Mutating a nanobody against a winged helix-turn-helix domain-containing protein

The target was a winged helix-turn-helix domain-containing protein: MEKATEIKLTKSEQRVFDYMVQFGSITSLEAITDLGNTRLSATIFTLKKKGVVIGGETITVTNRFKEKRYVKRYYIG

The starting nanobody, numbered sequentially along its chain, was: QLQLVESGGGLVQAGGSMRLSCAASRNIGNYESGWHRQAPGKQRELVAKIVRRYAIYADSVKGRFTISRDNTKNTVYLQMNSLKVEDTAVYYCAALDLGTLPPYWGQGTQVTVSS

Predicted starting complex, target first:
């Protein structure tokens, strides 16, 4: 039987945490558009300080001008 | 299609303990699952949820209730200690299937704490 780590999150932390759980990952654009969070990296930092294991990866996206852009995607590890 | 069946509810004296179980019809993995409750005349509220290795509790139950999960049995447990009359409610299991909303809900199990 697996023991879970108890965490206590603020409302903004909870929204980001739940987003990553529900959709698998989160980027800054998604945080802004879906959650109204303009400070995703700060929220990720506080989640990590509270003991949430979060990984990140750089993904390549192509905009409509066929330009490669590099964005950070975070996920619960 | 995911089915959740709660068990373990009933009548208990204040200060007592009770364990609720929620058996899922298939493996729900590390996706969110947990317990909500609804007392008469009140809105349904989160009691505890478990996601991956993390647990989140309502302040009213912190230190008294413990959520756990056994993925080999597709079952989520709520151990309730130091029960109070205010814990009286219908307790519902909820779980996300493949991480997708809306969650699936069980039928509910009545917990009654008498003084």
């Amino acid at each position: 039987m697996e023991k879970a780590t108890e965490i206590k999150l603020t409302k903004s932390e909870q929204r980001v945490f739940d987003y990553m759980v529900q959709f698998g990952s989160i980027t800054s654009l998604e945080a802004i558009t879906d959650l109204g969070n303009t400070r995703l990296s700060a929220t990720i930092f506080t989640l990590k300080k509270k003991g949430v294991v979060i990984g990140g990866e750089t993904i390549t996206v192509t905009n409509r001008f066929k330009e490669k852009r590099y964005v950070k995607r975070y996920y619960i590890g | 299609q995911l089915q959740l069946v709660e068990s373990g509810g009933g009548l208990v004296q204040a200060g007592g303990s009770m364990r609720l179980s929620c058996a899922a019809s298939r493996n729900i993995g590390n996706y969110e699952s947990g317990w909500h409750r609804q007392a008469p005349g009140k809105q349904r509220e989160l009691v505890a949820k478990i996601v991956r290795r993390y647990a989140i509790y309502a302040d009213s139950v912190k230190g008294r209730f413990t959520i756990s999960r056994d993925n080999t049995k597709n079952t989520v447990y709520l151990q309730m200690n130091s029960l109070k009359v205010e814990d009286t409610a219908v307790y519902y299991c909820a779980a996300l299937d493949l991480g997708t909303l809306p969650p699936y809900w069980g039928q509910g199990t009545q917990v009654t704490v008498s003084s």

All structures and outcomes here came from computer prediction, and none was measured in an experiment.

The first variant, I50N/R53Y/G99A/L101W, was predicted to bind much worse than the start. Binder I50 had rested against target A4, and binder R53 had paired its backbone with target T5. The variant could not be docked reliably, and no single mutation could be blamed.

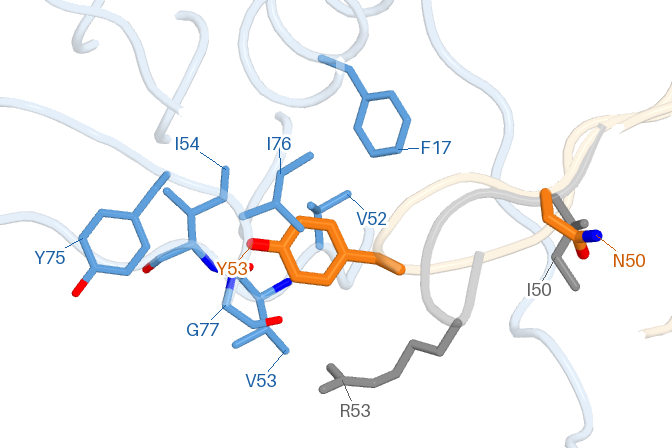
R53Y and I50N overlaid on the earlier pose, with old side chains gray, new ones orange, and target residues including F17, V52 and I76 blue. Only one of the repeated predictions is pictured each time, with dashes for its possible hydrogen bonds; the discussion ignores those that don't recur across predictions.

R52W/Y54V/A55H/I56N also came out far behind, without a dependable pose. Binder Y54 had packed against target I7, F17 and V52 and hydrogen-bonded to the target V53 backbone. Valine has neither that reach nor a hydroxyl, though the other three CDR2 mutations may have contributed.

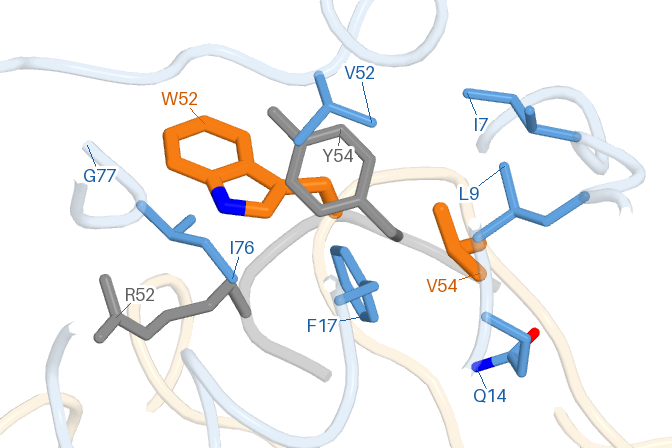
Y54V and R52W beside target I7, F17, V52 and I76.

R52L/Y57H was predicted to bind better and became the incumbent. Binder position 52 traded a hydrogen bond to the target I76 backbone for packing against that residue, a plausible match for leucine. Binder H57 lay against target E6 as tyrosine had, and binder Y54 gained contact with target T5. Either mutation could have supplied the gain.

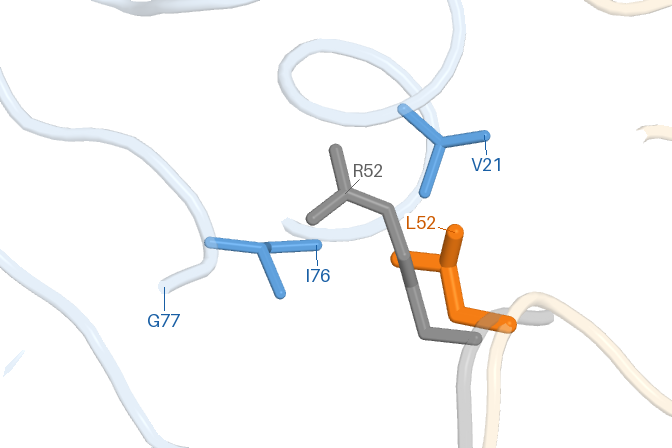
R52L beside target V21, I76 and G77.

With V51H/H57Y, computed binding went down and the pose became uncertain. Binder V51 had sat against target F17 and V21, a hydrophobic patch probably ill suited to histidine, but the reversion at 57 may also have mattered.

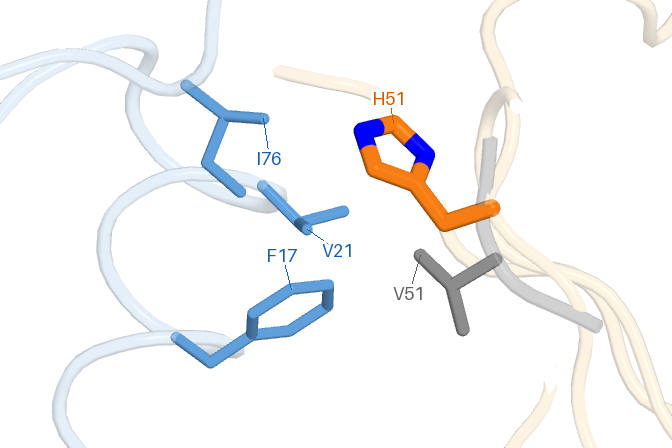
V51H near target F17, V21 and I76.

K49L/V51F was expected to be a much weaker binder and gave no trustworthy complex. Leucine could not keep binder K49's salt bridge to target D18, and phenylalanine may have crowded the space that valine filled.

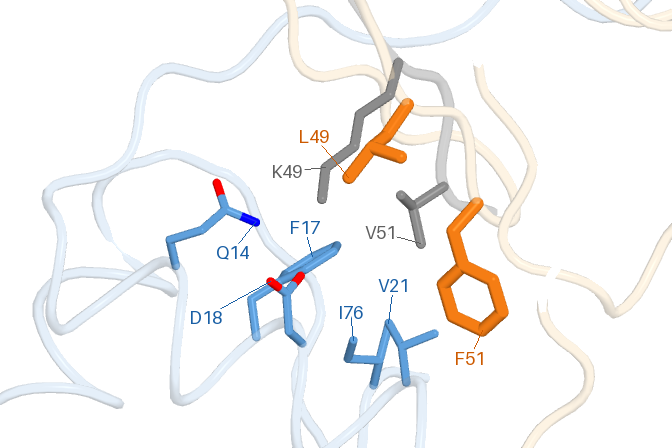
V51F and K49L near target F17, D18 and V21.

V51I/Y54R/A55Y/G99T was predicted to be very harmful. No clear pose emerged, but putting charged arginine where binder Y54 had met hydrophobic target residues was one likely cost.

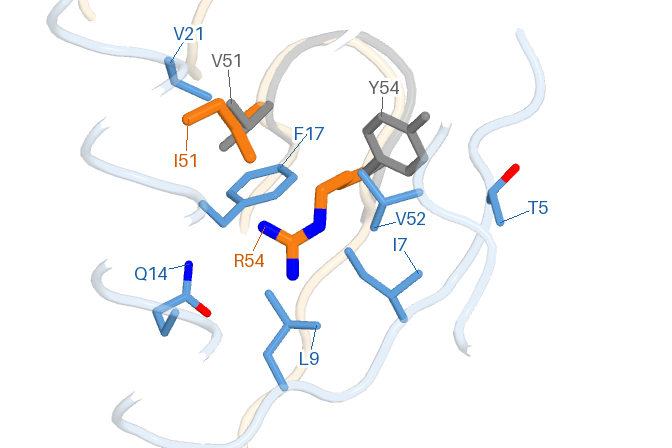
Y54R and V51I overlaid on the earlier pose, near target I7, F17 and V21.

G29S/L52R/H57Y/P103S came out behind in the prediction. It undid both accepted mutations: the restored arginine only grazed target E2, V21 and I76, and binder Y54 lost its contact with target T5. Binder positions 29 and 103 made no lasting contact, so the reversions were the likelier cause.

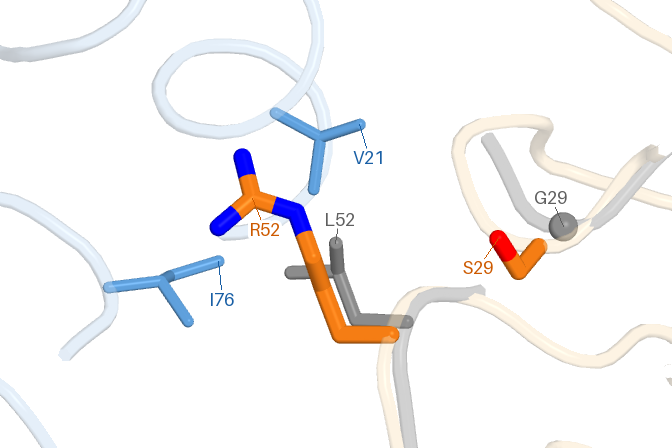
L52R and G29S, shown with target V21 and I76.

Computed binding fell sharply with R53L/Y54L/L98H/G99E, which could not be placed reliably. In the incumbent, R53 had hydrogen-bonded to the backbones of target T5 and G77, and L98 in CDR3 had touched target V21. Losing the binder Y54 ring while making position 98 polar probably eroded hydrophobic packing.

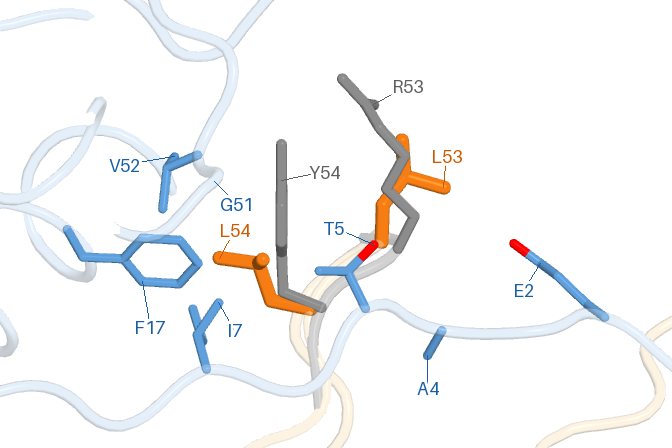
Y54L and R53L overlaid on the earlier pose, near target T5, I7 and F17.

V51A/L52I/R53Y/Y54K was likewise predicted to bind far worse, with its pose unresolved. Four consecutive CDR2 contact residues changed. Alanine and lysine were presumably poor replacements for the valine and tyrosine that had both covered target F17.

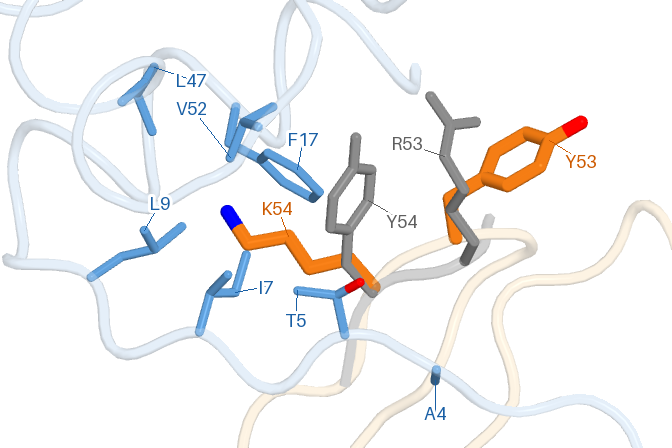
Y54K and R53Y overlaid on the earlier pose, near target I7, F17 and V52.

K49N/L52R came out far behind and lacked a credible pose. L52R had appeared earlier in a milder loss, while both variants replacing binder K49 fared very badly. That suggested, without isolating it, that the salt bridge to target D18 mattered.

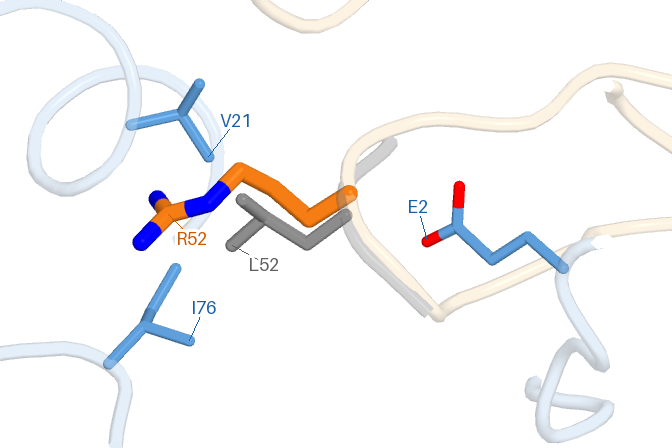
L52R near target E2, V21 and I76.

G29S/A55T/H57N/P102D was predicted to bind much better and became the incumbent. Binder N57 hydrogen-bonded to target E6, where histidine had only packed, and an amide is a natural donor to a carboxylate. Binder T55 kept the backbone pairing with target T5 and I7, an extended arrangement that threonine tends to favor. Binder L52 and L96 gained contacts with target V21 and Q22, respectively, although binder K62 came near the like-charged target K8. Binder S29 and D102 had no persistent contacts, making the CDR2 pair the more plausible, though unproven, source of the gain.

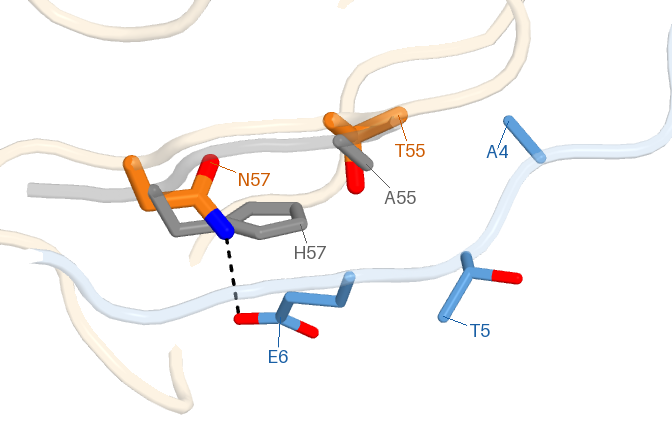
A55T and H57N beside target A4, T5 and E6.

V51I/L96G was expected to be much weaker than this new incumbent. Isoleucine still met target F17 and V21, but glycine gave up the contact with target Q22, and binder L52 slipped off target V21. Extra bulk at 51 or a looser CDR3 could each have been responsible.

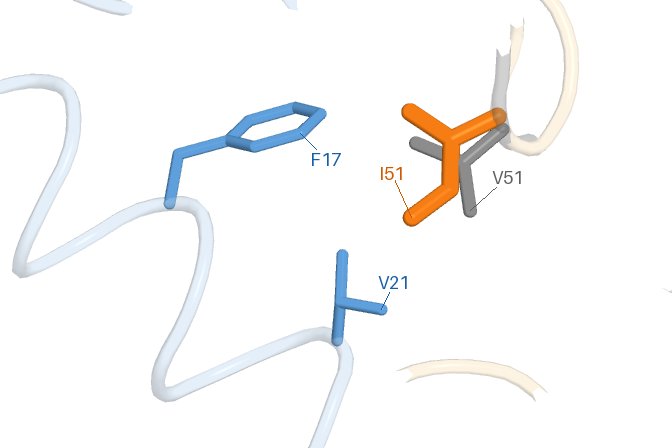
V51I beside target F17 and V21.

V51F/R53E sent computed binding far down. Binder F51 touched target V21 and I76 but no longer F17, and binder L52 lost both of its packing partners, as though displaced by the ring. Binder E53 preserved the backbone bond to target T5, though its reversed charge may have carried a separate cost.

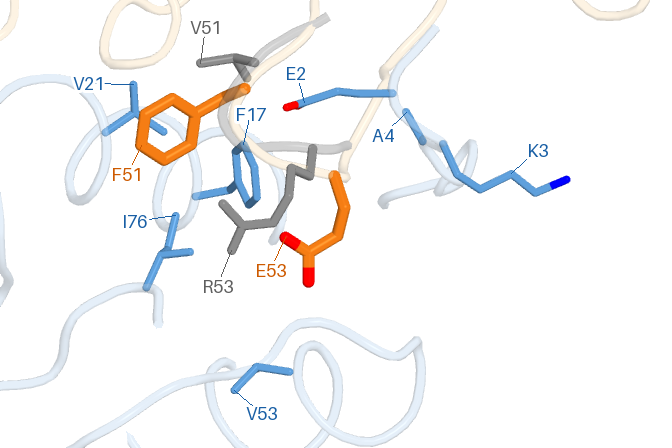
R53E and V51F near target K3, F17, V21 and I76.

I50E/L52W/R53K/N57K was predicted to be strongly harmful. It replaced the binder residues that had packed against target A4, V21 and I76, along with the asparagine bonded to target E6. With no reliable structure, the cause stayed open.

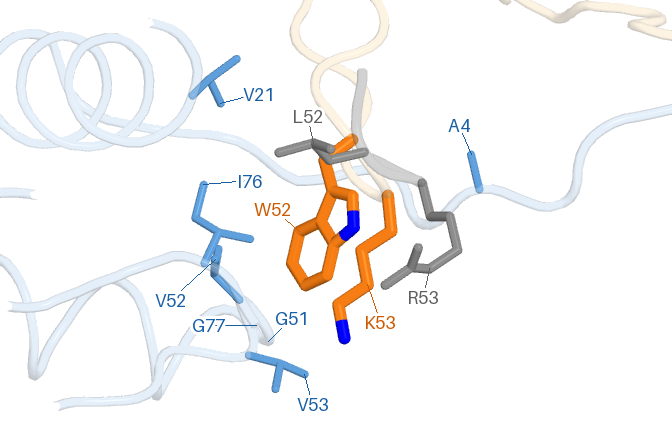
L52W and R53K overlaid on the earlier pose, near target A4, V21 and I76.

T55N/L101I came out far behind as well. Binder N55 kept its backbone pairing and added a hydrogen bond to target E6. However, binder L101 had packed against target Q22 and F23, whereas isoleucine only brushed Q22, and binder I50 and L52 lost contact with target A4 and V21, respectively. New polar bonds apparently did not repay the lost packing.

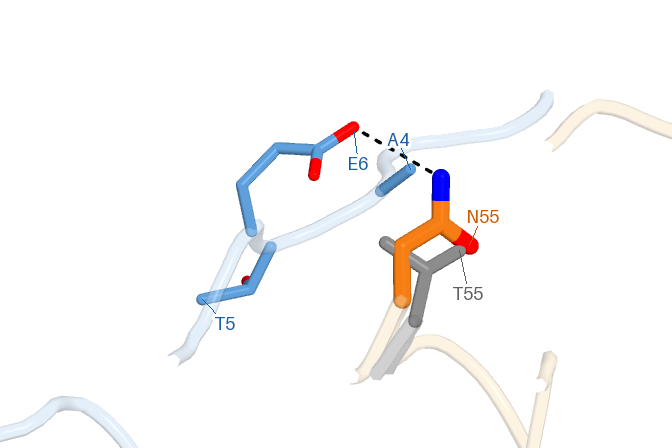
T55N beside target A4, T5 and E6.

Y54F/I56G was predicted to bind worse. The nanobody moved to a different pose, with its F54 against target G24, S25, R73 and Y75. The mutations removed the hydroxyl that had bonded to target V53 and the side chain that had covered target I7, Q14 and F17, so one or both probably anchored the original pose.

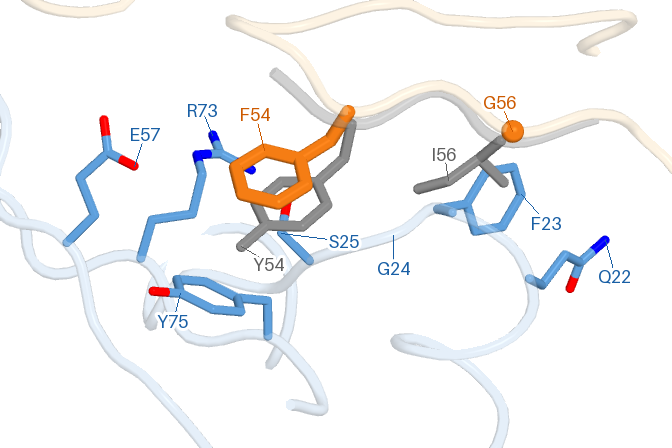
Y54F and I56G, with the old binder laid onto the new pose, near target Q22, G24, R73 and Y75.

E32R/I50T/R53K/Y54F was expected to be a far weaker binder and had no settled pose. Binder E32 had sat near the like-charged target D18, so arginine looked sensible. Any benefit may have been swamped by losing the tyrosine hydroxyl or shrinking binder I50.

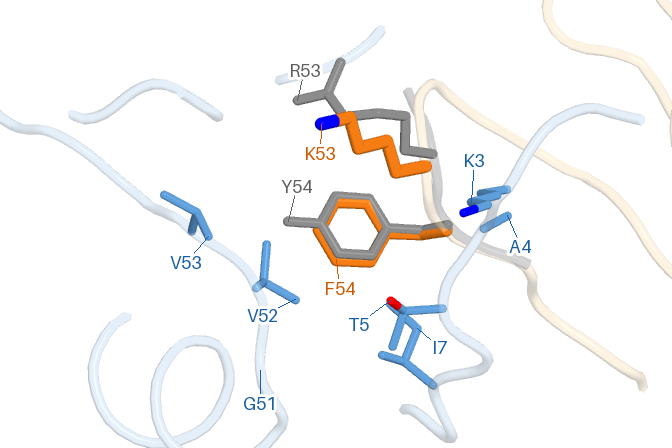
Y54F and R53K overlaid on the earlier pose, near target T5, I7 and V53.

Computed binding dropped steeply with E32F/I56Y, and the docking was again uncertain. This also removed the acid near target D18, but tyrosine may have been too large for the place binder I56 had occupied.

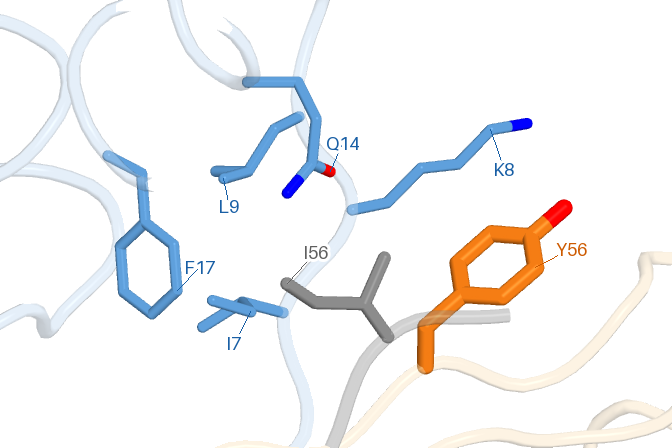
I56Y near target I7, Q14 and F17.

Y54W/L101I was predicted to bind much worse. Tryptophan kept the packing on target I7, F17 and V52 and reached I76, but lost the hydrogen bond to target V53, while binder L52 parted from target V21. Binder I101 retained its contacts this time, which pointed tentatively to position 54.

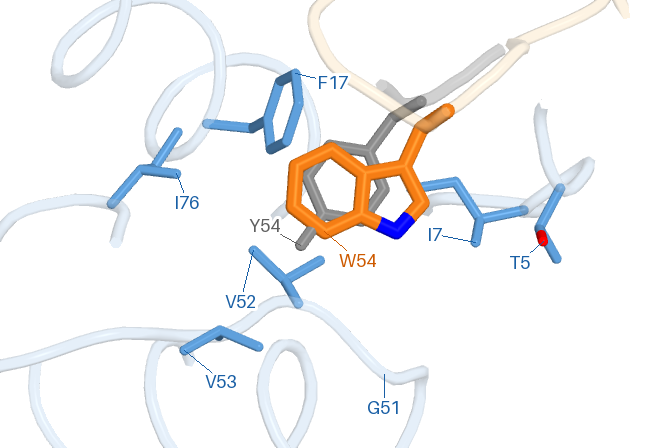
Y54W near target I7, F17, V53 and I76.

The best design overall carried G29S/R52L/A55T/Y57N/P102D and was predicted to bind far better than the start, with a confidently modelled interface: QLQLVESGGGLVQAGGSMRLSCAASRNISNYESGWHRQAPGKQRELVAKIVLRYTINADSVKGRFTISRDNTKNTVYLQMNSLKVEDTAVYYCAALDLGTLDPYWGQGTQVTVSS

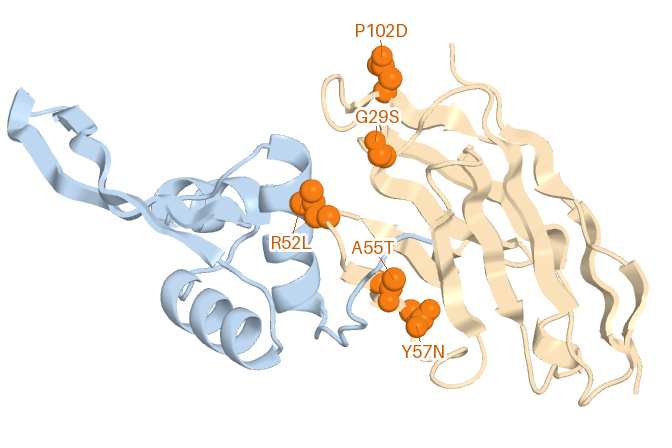
The final complex, with the target pale blue, the binder pale orange and the side chains that differ from the start as orange spheres.

The predictions favored an interface carried by CDR2, with the backbone of binder residues 53 and 55 paired along target T5 and I7. They favored tyrosine at binder position 54, offering a ring to target I7, F17 and V52 and a hydroxyl to the V53 backbone, surrounded by the binder's aliphatic I50, V51, L52 and I56. The preferred polar residues on the binder were K49 opposite target D18, T55 in the paired stretch and N57 opposite target E6. In CDR3, L96, L98 and L101 covered target V21 to F23, while framework D59 and R69 formed salt bridges with target K8 and E2, respectively.

The predictions argued against replacing binder K49, V51, Y54 or I56, putting bulky rings at 51, 52 or 56, or trading hydrophobic packing for extra hydrogen bonds. Because every variant combined mutations, these preferences for single positions remained inferences.